# Side-chain changes in an antibody Fv directed at a bacterial glutaredoxin

The target was a bacterial glutaredoxin: MSQPEITIYSTLVCPYCVAAKNFLKSKNLEWKEIRIDLDPAEREKMMARAKRTSVPQIFVGDVHVGGYDDMMALHREGKFEPLLAGSKE

The starting Fv was: VH: QVQLQQSGPRLVRPSQTLSLTCAISGDSVNKRGLFWSWIRQSPSRGLEWLGRTFYIFVFYNDYAVSVKSRITVNPDTSRNQFTLQLNSVTPEDTALYYCARSNYPIGAGAFDYWGQGTLVTVSS VL: QSALTQPASVSGSPGQSITISCTGTSSDIGEHDYVSWYQQHPDKAPKVLLYDVSKRASGVSSRFSGSKSGNTASLTISGLQAEDQADYHCSSINDNAQHVFGGGTKLTVL

Computed backbone of the complex, before any changes:
């Protein structure tokens, strides 16, 4: 199975978004970036999907990972990488 | 009471590296939510942002497109400072150089504290 | 060339109001609210007056106000005083997260 799509909701000036993207790049992972500061409809969609108002918000497929700190916590616990191997039916 | 104190040479020869230091007092170079930038000013180009460093568990840098191939900004937590290195300078790099602080998320586009400025002349 | 366009100079008499414009593109100004304004007296570093289009920095007089319409931001100085004679710079952040500045405006108080 190919990698599930990774989505990062972001804004123009977002140091935690920079950190999140650099982590994914260090793992040779690709992502779709959605700029919520350019698209109010996408902001509303992020808030509905994530139940959060802050960026970044990271998804692997339909699984909500959370923000940068959440992703790094999952990584330290060895729980992030398994999300990349799985796919939703 | 944040103060930014600049130091470094004022004359640099073409093709050499321009190196300037900005020492921070009243704040920390590794404080999350702060950006530390270098900005220069010349009569021909006005104010020009060159790049910044910021800290989220490690340091990251963003650089202006115009200088990206030649610039490095180096933070130093032990001395609470950050340096500008600009390689392969030409007379077009002659300018008044400033270091400056900005914040995130509020006022991210604004530099609220500035160093005193260092006029660097690039000449043979 | 400056990324943002400001008039090279403006002038006014004490007590008057003056406005300095700062025009960019939708990617520089129109789509974002990162406009800031700086006052710079001779031989001094710039001092921030306004940020996020219209918010005043700490200690800045209410005579200074800011606004934005479309791709043009404006700084208005009311009740002009002799000490307002200085250079004024606008800046923003564009779609590539680059800080961009205007060319500066010299304000002369007559």
């Amino acid at each position: 199975m190919s990698q599930p799509e990774i989505t990062i909701y972001s804004t123009l000036v977002c140091p935690y978004c920079v950190a999140a993207k650099n982590f994914l790049k260090s793992k040779n992972l690709e992502w779709k970036e959605i700029r919520i500061d350019l698209d109010p409809a996408e902001r509303e969609k992020m808030m509905a999907r994530a139940k959060r108002t802050s960026v970044p918000q990271i998804f692997v497929g339909d699984v909500h990972v959370g923000g940068y700190d959440d992703m790094m916590a999952l990584h330290r616990e060895g729980k992030f990488e398994p999300l990349l191997a799985g796919s939703k039916e | 009471q944040v103060q930014l104190q600049q130091s470094g040479p004022r004359l640099v020869r073409p093709s050499q590296t321009l190196s300037l230091t900005c020492a921070i007092s009243g704040d920390s170079v590794n404080k999350r939510g702060l950006f530390w930038s270098w900005i220069r000013q010349s009569p021909s180009r006005g104010l020009e942002w060159l790049g910044r460093t910021f800290y989220i568990f490690v340091f990251y840098n963003d650089y202006a497109v115009s200088v990206k191939s030649r610039i490095t900004v180096n933070p130093d937590t032990s001395r609470n400072q950050f340096t500008l290195q600009l390689n392969s300078v030409t007379p077009e790099d002659t300018a008044l150089y400033y270091c400056a602080r900005s914040n995130y998320p509020i006022g991210a586009g604004a530099f609220d504290y500035w160093g005193q400025g260092t006029l660097v002349t690039v000449s043979s | 060339q400056s990324a943002l366009t400001q008039p090279a100079s403006v002038s006014g008499s004490p007590g008057q109001s003056i406005t300095i414009s700062c025009t960019g593109t939708s990617s520089d100004i129109g789509e974002h609210d990162y406009v800031s304004w700086y006052q710079q007296h001779p031989d001094k570093a710039p001092k921030v007056l306004l940020y996020d289009v219209s918010k005043r920095a700490s200690g800045v007089s209410s005579r200074f106000s800011g606004s934005k319409s479309g791709n043009t931001a404006s700084l208005t100085i009311s009740g002009l005083q002799a000490e307002d004679q200085a250079d004024y710079h606008c800046s923003s952040i564009n779609d590539n997260a680059q800080h961009v500045f205007g060319g500066g405006t010299k304000l002369t108080v007559l």

The site centred on the target's Leu12, Val13 and Cys14 loop and the adjoining helix, which carries Pro15, Tyr16, Val18, Ala19 and Asn22. Target Leu38 and Tyr68 flanked this largely nonpolar patch.

HC and LC mark the binder's heavy and light chains, numbered sequentially rather than by an antibody scheme. Each trial started from the best design so far, the incumbent, and its changes were kept only if the variant ranked higher. All structures and effects here are model predictions, and none has been tested experimentally.

## Trial 1: asparagine in place of HC Ile106, proline in place of HC Ala108

In CDR-H3, Ile106 had no steady target contact, while Ala108 rested on target Val13. Introducing both changes left predicted affinity about the same, so neither was kept. Proline still met Val13 and asparagine found no steady partner, which probably explains the tie.

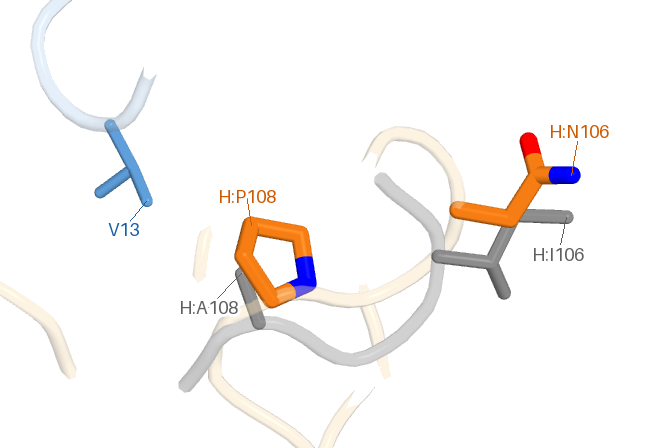
HC Pro108 and Asn106 are shown with target Val13, with old side chains gray, new ones orange and target residues blue. In every panel, a dashed line is a polar contact in that particular model; the text goes by what most predictions agree on, which may be fewer bonds.

## Trial 2: tryptophan in place of LC Ile93

Ile93, in CDR-L3, lay against target Leu12 and Val13. With tryptophan introduced, the predicted verdict for binding was severe impairment. The variant could not be placed reliably on the target, perhaps because the indole was too large for the space beside this loop.

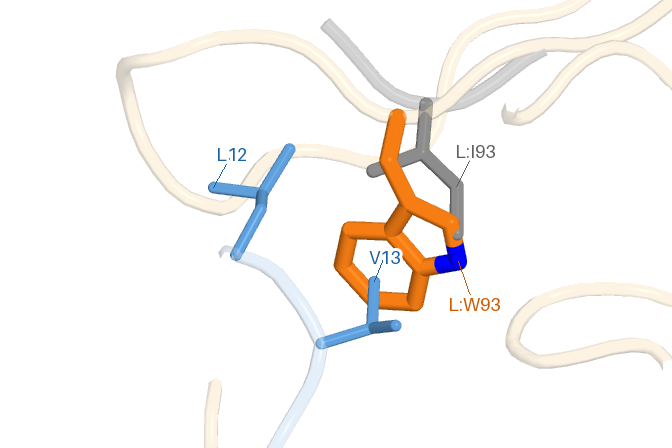
Tryptophan replaces LC Ile93 beside target Leu12 and Val13.

## Trial 3: leucine in place of HC Tyr104, isoleucine in place of LC His32

Tyr104, in CDR-H3, covered target Val13, Cys14 and Pro15, and His32, in CDR-L1, touched target Leu12. Benchmarked against the incumbent, the variant ranked far lower for predicted binding. No dependable bound structure emerged. Trading flat rings for branched side chains may have spoiled the fit, but the loss cannot be assigned to either change alone.

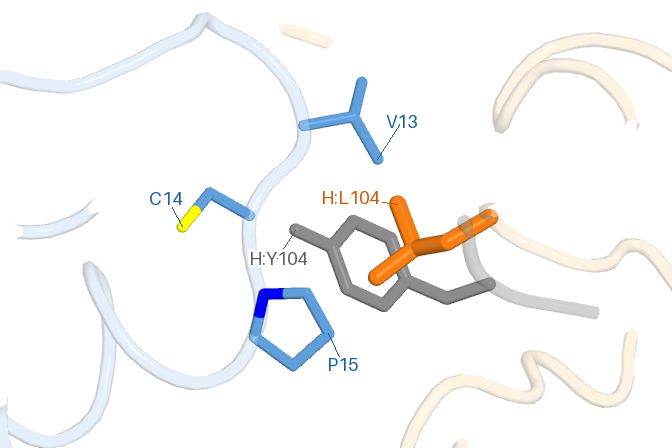
Leucine replaces HC Tyr104 near target Val13, Cys14 and Pro15.

## Trial 4: isoleucine in place of HC Phe54

Phe54, in CDR-H2, sat against target Pro15 and Val18. Set against the incumbent, the isoleucine variant was far inferior in modelled binding, and its placement was uncertain. Aromatic faces pair well with proline rings, so hydrophobicity alone was probably insufficient here.

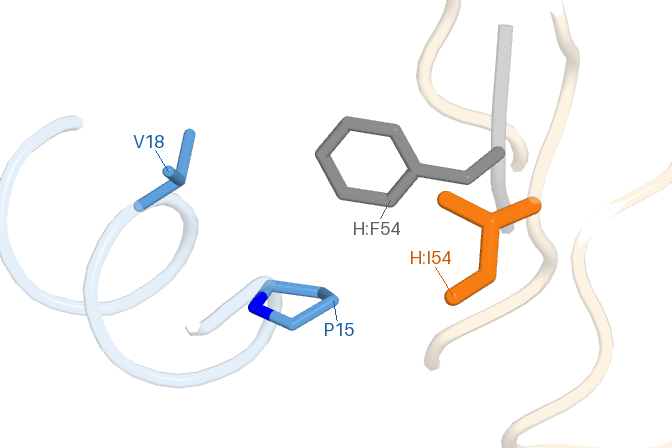
Isoleucine replaces HC Phe54 beside target Pro15 and Val18.

## Trial 5: arginine in place of HC Phe35

Phe35, in CDR-H1, bridged target Val13 and Pro15. The arginine variant's computed binding was much weaker than the incumbent's. There was no trustworthy complex to inspect, but burying a charge against two nonpolar residues would probably be costly.

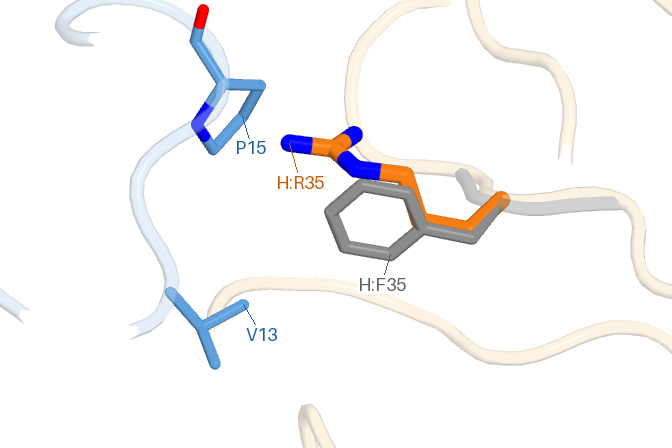
Arginine replaces HC Phe35 near target Val13 and Pro15, with the variant laid onto the earlier design's pose.

## Trial 6: asparagine in place of LC Glu31

Glu31, in CDR-L1, leaned on target Leu38. Introducing asparagine kept predicted affinity roughly level, so glutamate stayed. The shorter, neutral side chain still reached Leu38, suggesting that this contact did not need a negative charge.

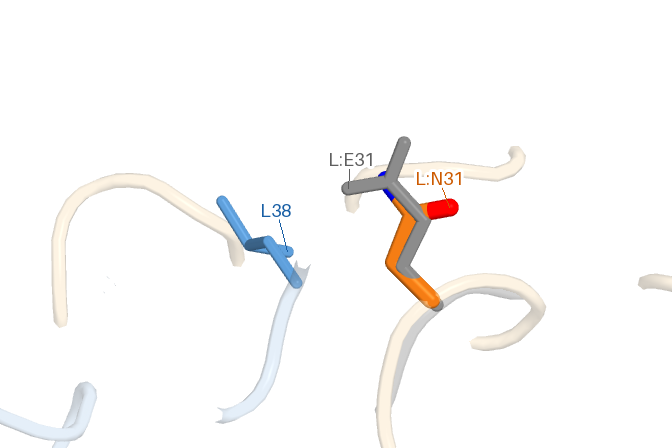
Asparagine replaces LC Glu31 next to target Leu38.

## Trial 7: leucine in place of HC Ile56

Ile56, in CDR-H2, nestled among target Pro15, Tyr16, Ala19 and Tyr68. With leucine there, the computed verdict was a large impairment of binding, and no reliable binding geometry was found. Since the two residues are isomers, the position of the branch probably mattered to the fit.

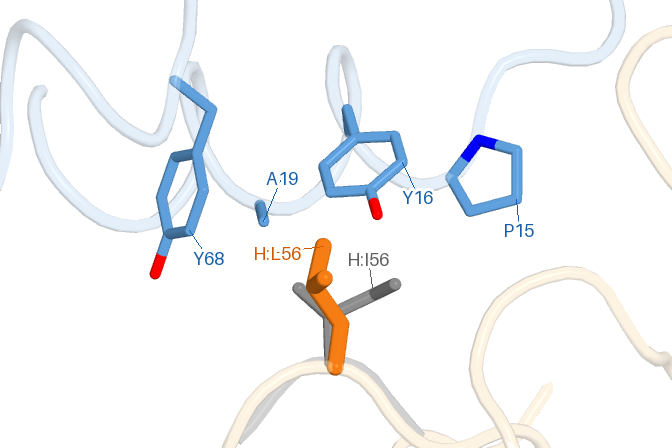
Leucine replaces HC Ile56 among target Pro15, Tyr16, Ala19 and Tyr68.

## Trial 8: asparagine in place of HC Arg32, tyrosine in place of LC His32

HC Arg32, in CDR-H1, lay against target Tyr16, hydrogen-bonded to it and formed a salt bridge with target Asp69. LC His32 touched target Leu12. Benchmarked against the incumbent, the variant ranked far higher for predicted binding, and both changes were carried forward.

LC Tyr32 contacted target Leu12 and Leu38 and hydrogen-bonded to target Arg35. HC Asn32 only grazed Tyr16, and LC Tyr34 lost its contact with Leu12. Tyrosine's larger ring and hydroxyl plausibly suited this mix of leucines and a polar partner, although neither change was tested alone. The pair won despite giving up a salt bridge.

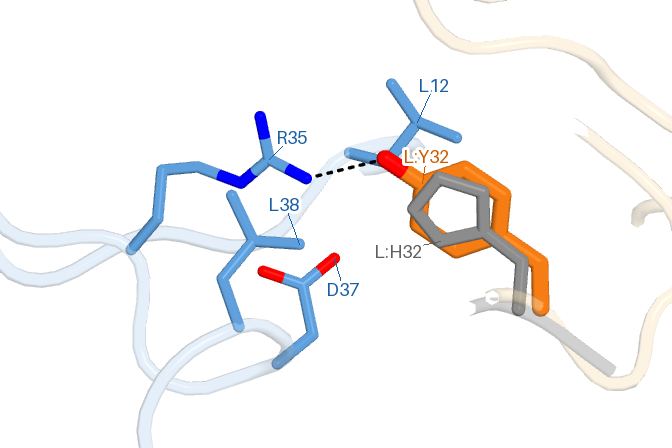
Tyrosine replaces LC His32 near target Leu12, Arg35, Asp37 and Leu38.

## Trial 9: tryptophan in place of HC Ile56

Ile56 still sat among target Pro15, Tyr16, Ala19 and Tyr68. Set against the new incumbent, the tryptophan variant showed far inferior predicted binding and had no well-defined position on the target. Together with the leucine result, this suggested a space closely matched to isoleucine's shape.

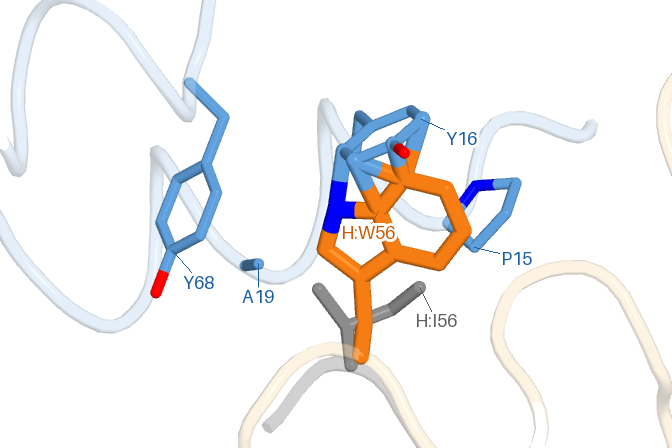
Tryptophan replaces HC Ile56 among target Pro15, Tyr16, Ala19 and Tyr68.

## Trial 10: aspartate in place of HC Asn30

Asn30, in CDR-H1, made no consistent contact with the target. The aspartate variant's expected binding was weaker than the incumbent's. Aspartate made no consistent contact either, so the contacts do not explain the loss.

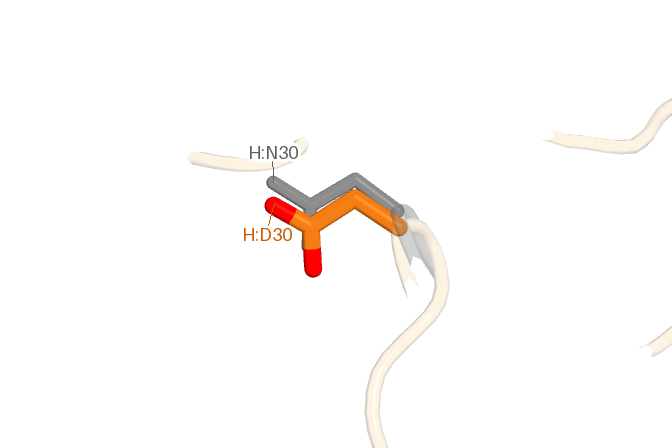
Aspartate replaces HC Asn30, with no target residue close enough to be drawn.

## Trial 11: proline in place of LC Ile93

In this incumbent, Ile93 touched target Val13. Introducing proline sharply lowered predicted affinity and left the bound arrangement uncertain. Proline restricts the backbone and removes its amide hydrogen, so it may have distorted CDR-L3. Like tryptophan, it was probably a poor match for isoleucine's shape.

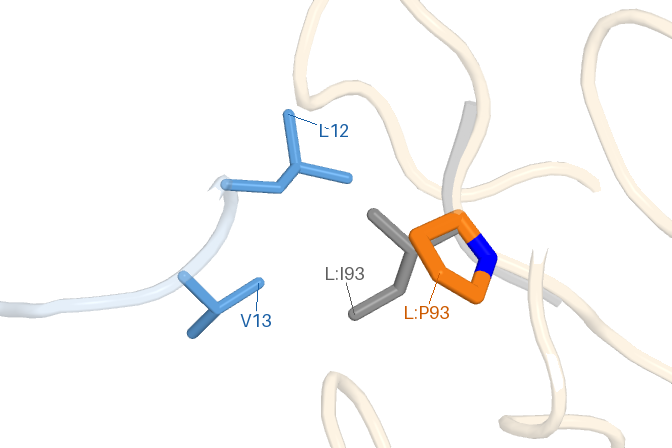
Proline replaces LC Ile93 near target Leu12 and Val13, with the variant laid onto the earlier design's pose.

## Trial 12: phenylalanine in place of HC Tyr104

Tyr104 lay across target Val13, Cys14 and Pro15. With phenylalanine introduced, the predicted verdict for binding was impairment. The ring kept the same partners, so lost packing does not account for it. The hydroxyl apparently contributed, although no hydrogen bond from it to the target was identified.

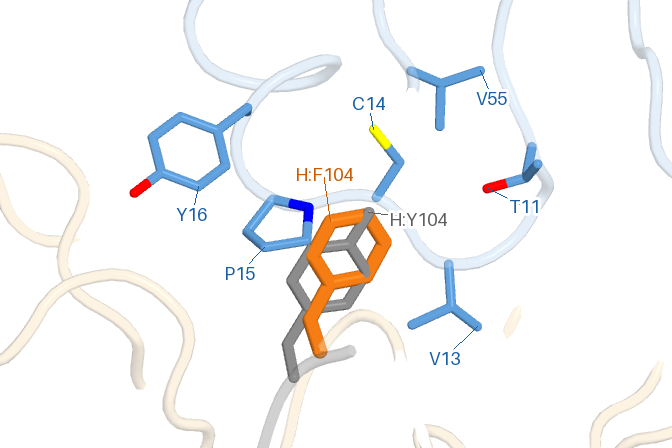
Phenylalanine replaces HC Tyr104 amid target Thr11, Val13, Cys14, Pro15, Tyr16 and Val55.

## Trial 13: tryptophan in place of LC Tyr34

Tyr34, in CDR-L1, rested on target Val13. Benchmarked against the incumbent, the tryptophan variant ranked far lower for modelled binding, even though it touched target Leu12 as well as Val13. The added contact does not explain that result, but the bulkier ring may have crowded its neighbours.

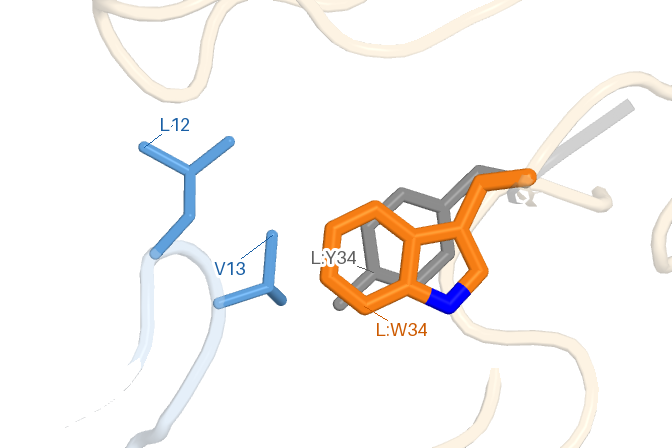
Tryptophan replaces LC Tyr34 beside target Leu12 and Val13.

## Trial 14: asparagine in place of HC Phe57

Phe57, in CDR-H2, leaned against target Tyr68. Compared with the incumbent, the asparagine variant was superior in predicted binding, and the change was kept. A hydrogen bond to Tyr68 replaced the ring contact, suggesting that a polar partner suited this side of the tyrosine better than an aromatic one.

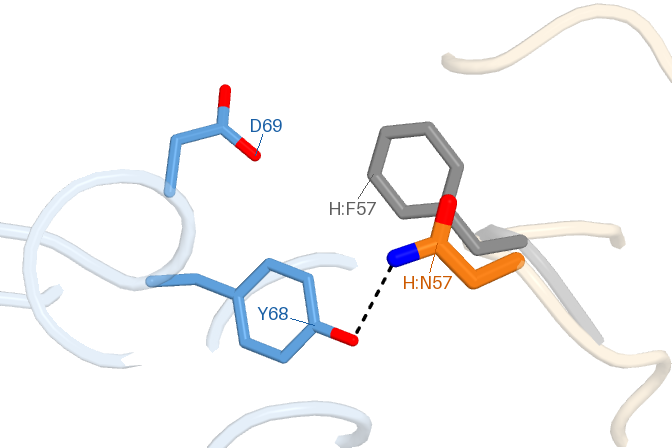
Asparagine replaces HC Phe57 near target Tyr68 and Asp69.

## Trial 15: valine in place of HC Tyr104

Tyr104 still spanned target Val13, Cys14 and Pro15. The valine variant's computed binding was weaker than the incumbent's. Valine touched only Pro15 and was probably too short to cover the loop. Since phenylalanine had also fallen short, both the ring and its hydroxyl seemed useful.

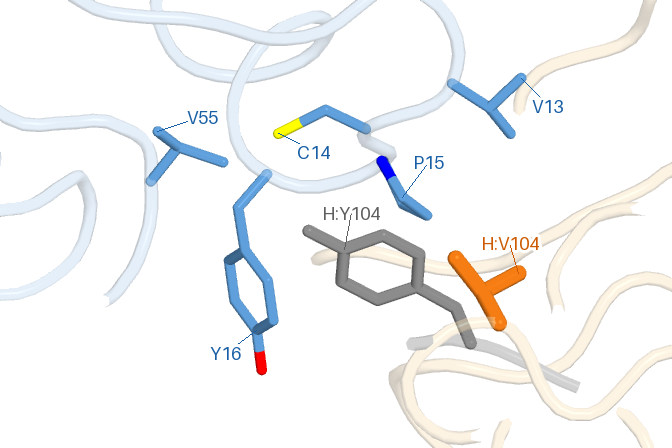
Valine replaces HC Tyr104 near target Val13, Cys14, Pro15, Tyr16 and Val55.

## Trial 16: aspartate in place of HC Asn57

Asn57 hydrogen-bonded to target Tyr68. Introducing aspartate raised predicted affinity, and this variant became the incumbent. Asp57 kept the hydrogen bond and also packed against Tyr68, while HC Tyr60 gained a hydrogen bond to target Asn22. A carboxylate is a strong acceptor for a tyrosine hydroxyl, and it may have helped seat CDR-H2 more closely.

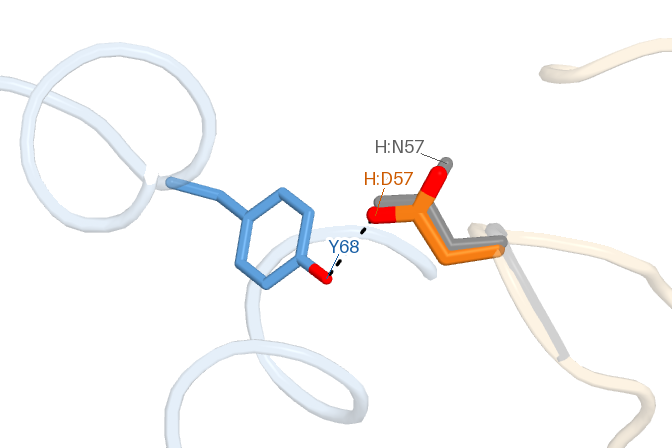
Aspartate replaces HC Asn57 beside target Tyr68.

## Trial 17: tryptophan in place of HC Gly33

Gly33, in CDR-H1, only brushed target Tyr16. With tryptophan introduced, the modelled verdict for binding was severe impairment. The indole did settle against Tyr16, so the cost may have come from crowding, or from losing a backbone conformation that glycine adopts easily.

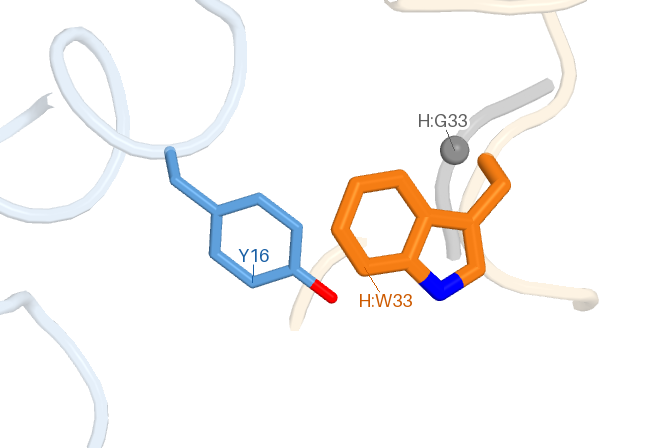
Tryptophan replaces HC Gly33 next to target Tyr16.

## Trial 18: lysine in place of HC Tyr60

Tyr60, in CDR-H2, lay along target Val18, Ala19 and Asn22 and hydrogen-bonded to Asn22. Benchmarked against the incumbent, the lysine variant ranked far lower for predicted binding and gave no reliable complex. A flexible, charged chain probably could not replace a broad ring on this helix face.

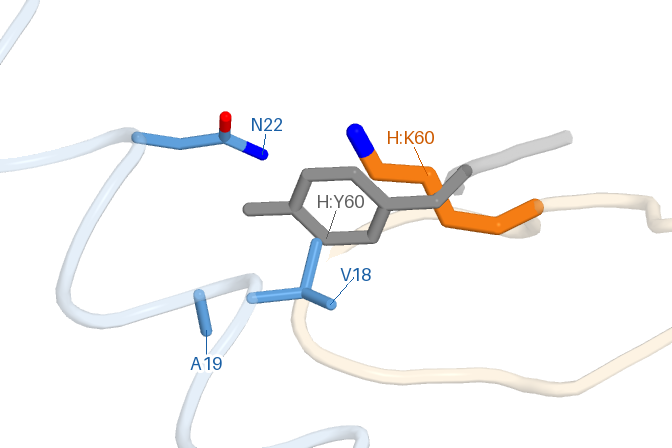
Lysine replaces HC Tyr60 near target Val18, Ala19 and Asn22.

## The best design

The last incumbent, from trial 16, carried asparagine in place of HC Arg32, aspartate in place of HC Phe57 and tyrosine in place of LC His32. It ranked far above the starting Fv for predicted binding, and its interface was modelled with confidence.

Its sequence was: VH: QVQLQQSGPRLVRPSQTLSLTCAISGDSVNKNGLFWSWIRQSPSRGLEWLGRTFYIDVFYNDYAVSVKSRITVNPDTSRNQFTLQLNSVTPEDTALYYCARSNYPIGAGAFDYWGQGTLVTVSS VL: QSALTQPASVSGSPGQSITISCTGTSSDIGEYDYVSWYQQHPDKAPKVLLYDVSKRASGVSSRFSGSKSGNTASLTISGLQAEDQADYHCSSINDNAQHVFGGGTKLTVL

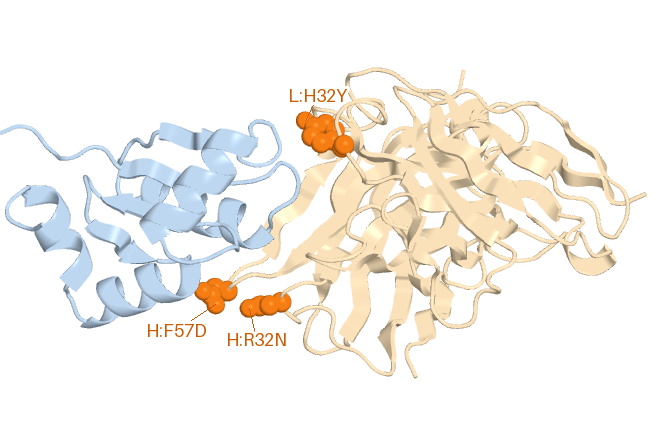
The whole final complex is shown with the target pale blue, the binder pale orange and the side chains that differ from the start as orange spheres.

## What this target wants from a binder

The predictions favored a closely fitted aromatic and aliphatic surface around target Val13 and Pro15. HC Phe35 and Tyr104 spanned both residues, with tyrosine preferred over phenylalanine or valine at HC 104. LC Tyr34 and Ile93 met Val13, while HC Phe54, Ile56 and Tyr60 covered the helix.

At the edges, they favored hydrogen-bonding side chains. Opposite target Tyr68, HC 57 did best with aspartate, then asparagine, then phenylalanine. Tyrosine at LC 32 reached target Leu12, Leu38 and Arg35, although its benefit was seen only together with asparagine at HC 32. LC 31 accepted either glutamate or asparagine.

The predictions argued against positive charges at HC 35 and 60, losing the ring at HC 54, leucine at HC 56, aspartate at HC 30 and proline at LC 93. They also disfavored tryptophan at HC 33 and 56 and at LC 34 and 93, even where it added contact with the target.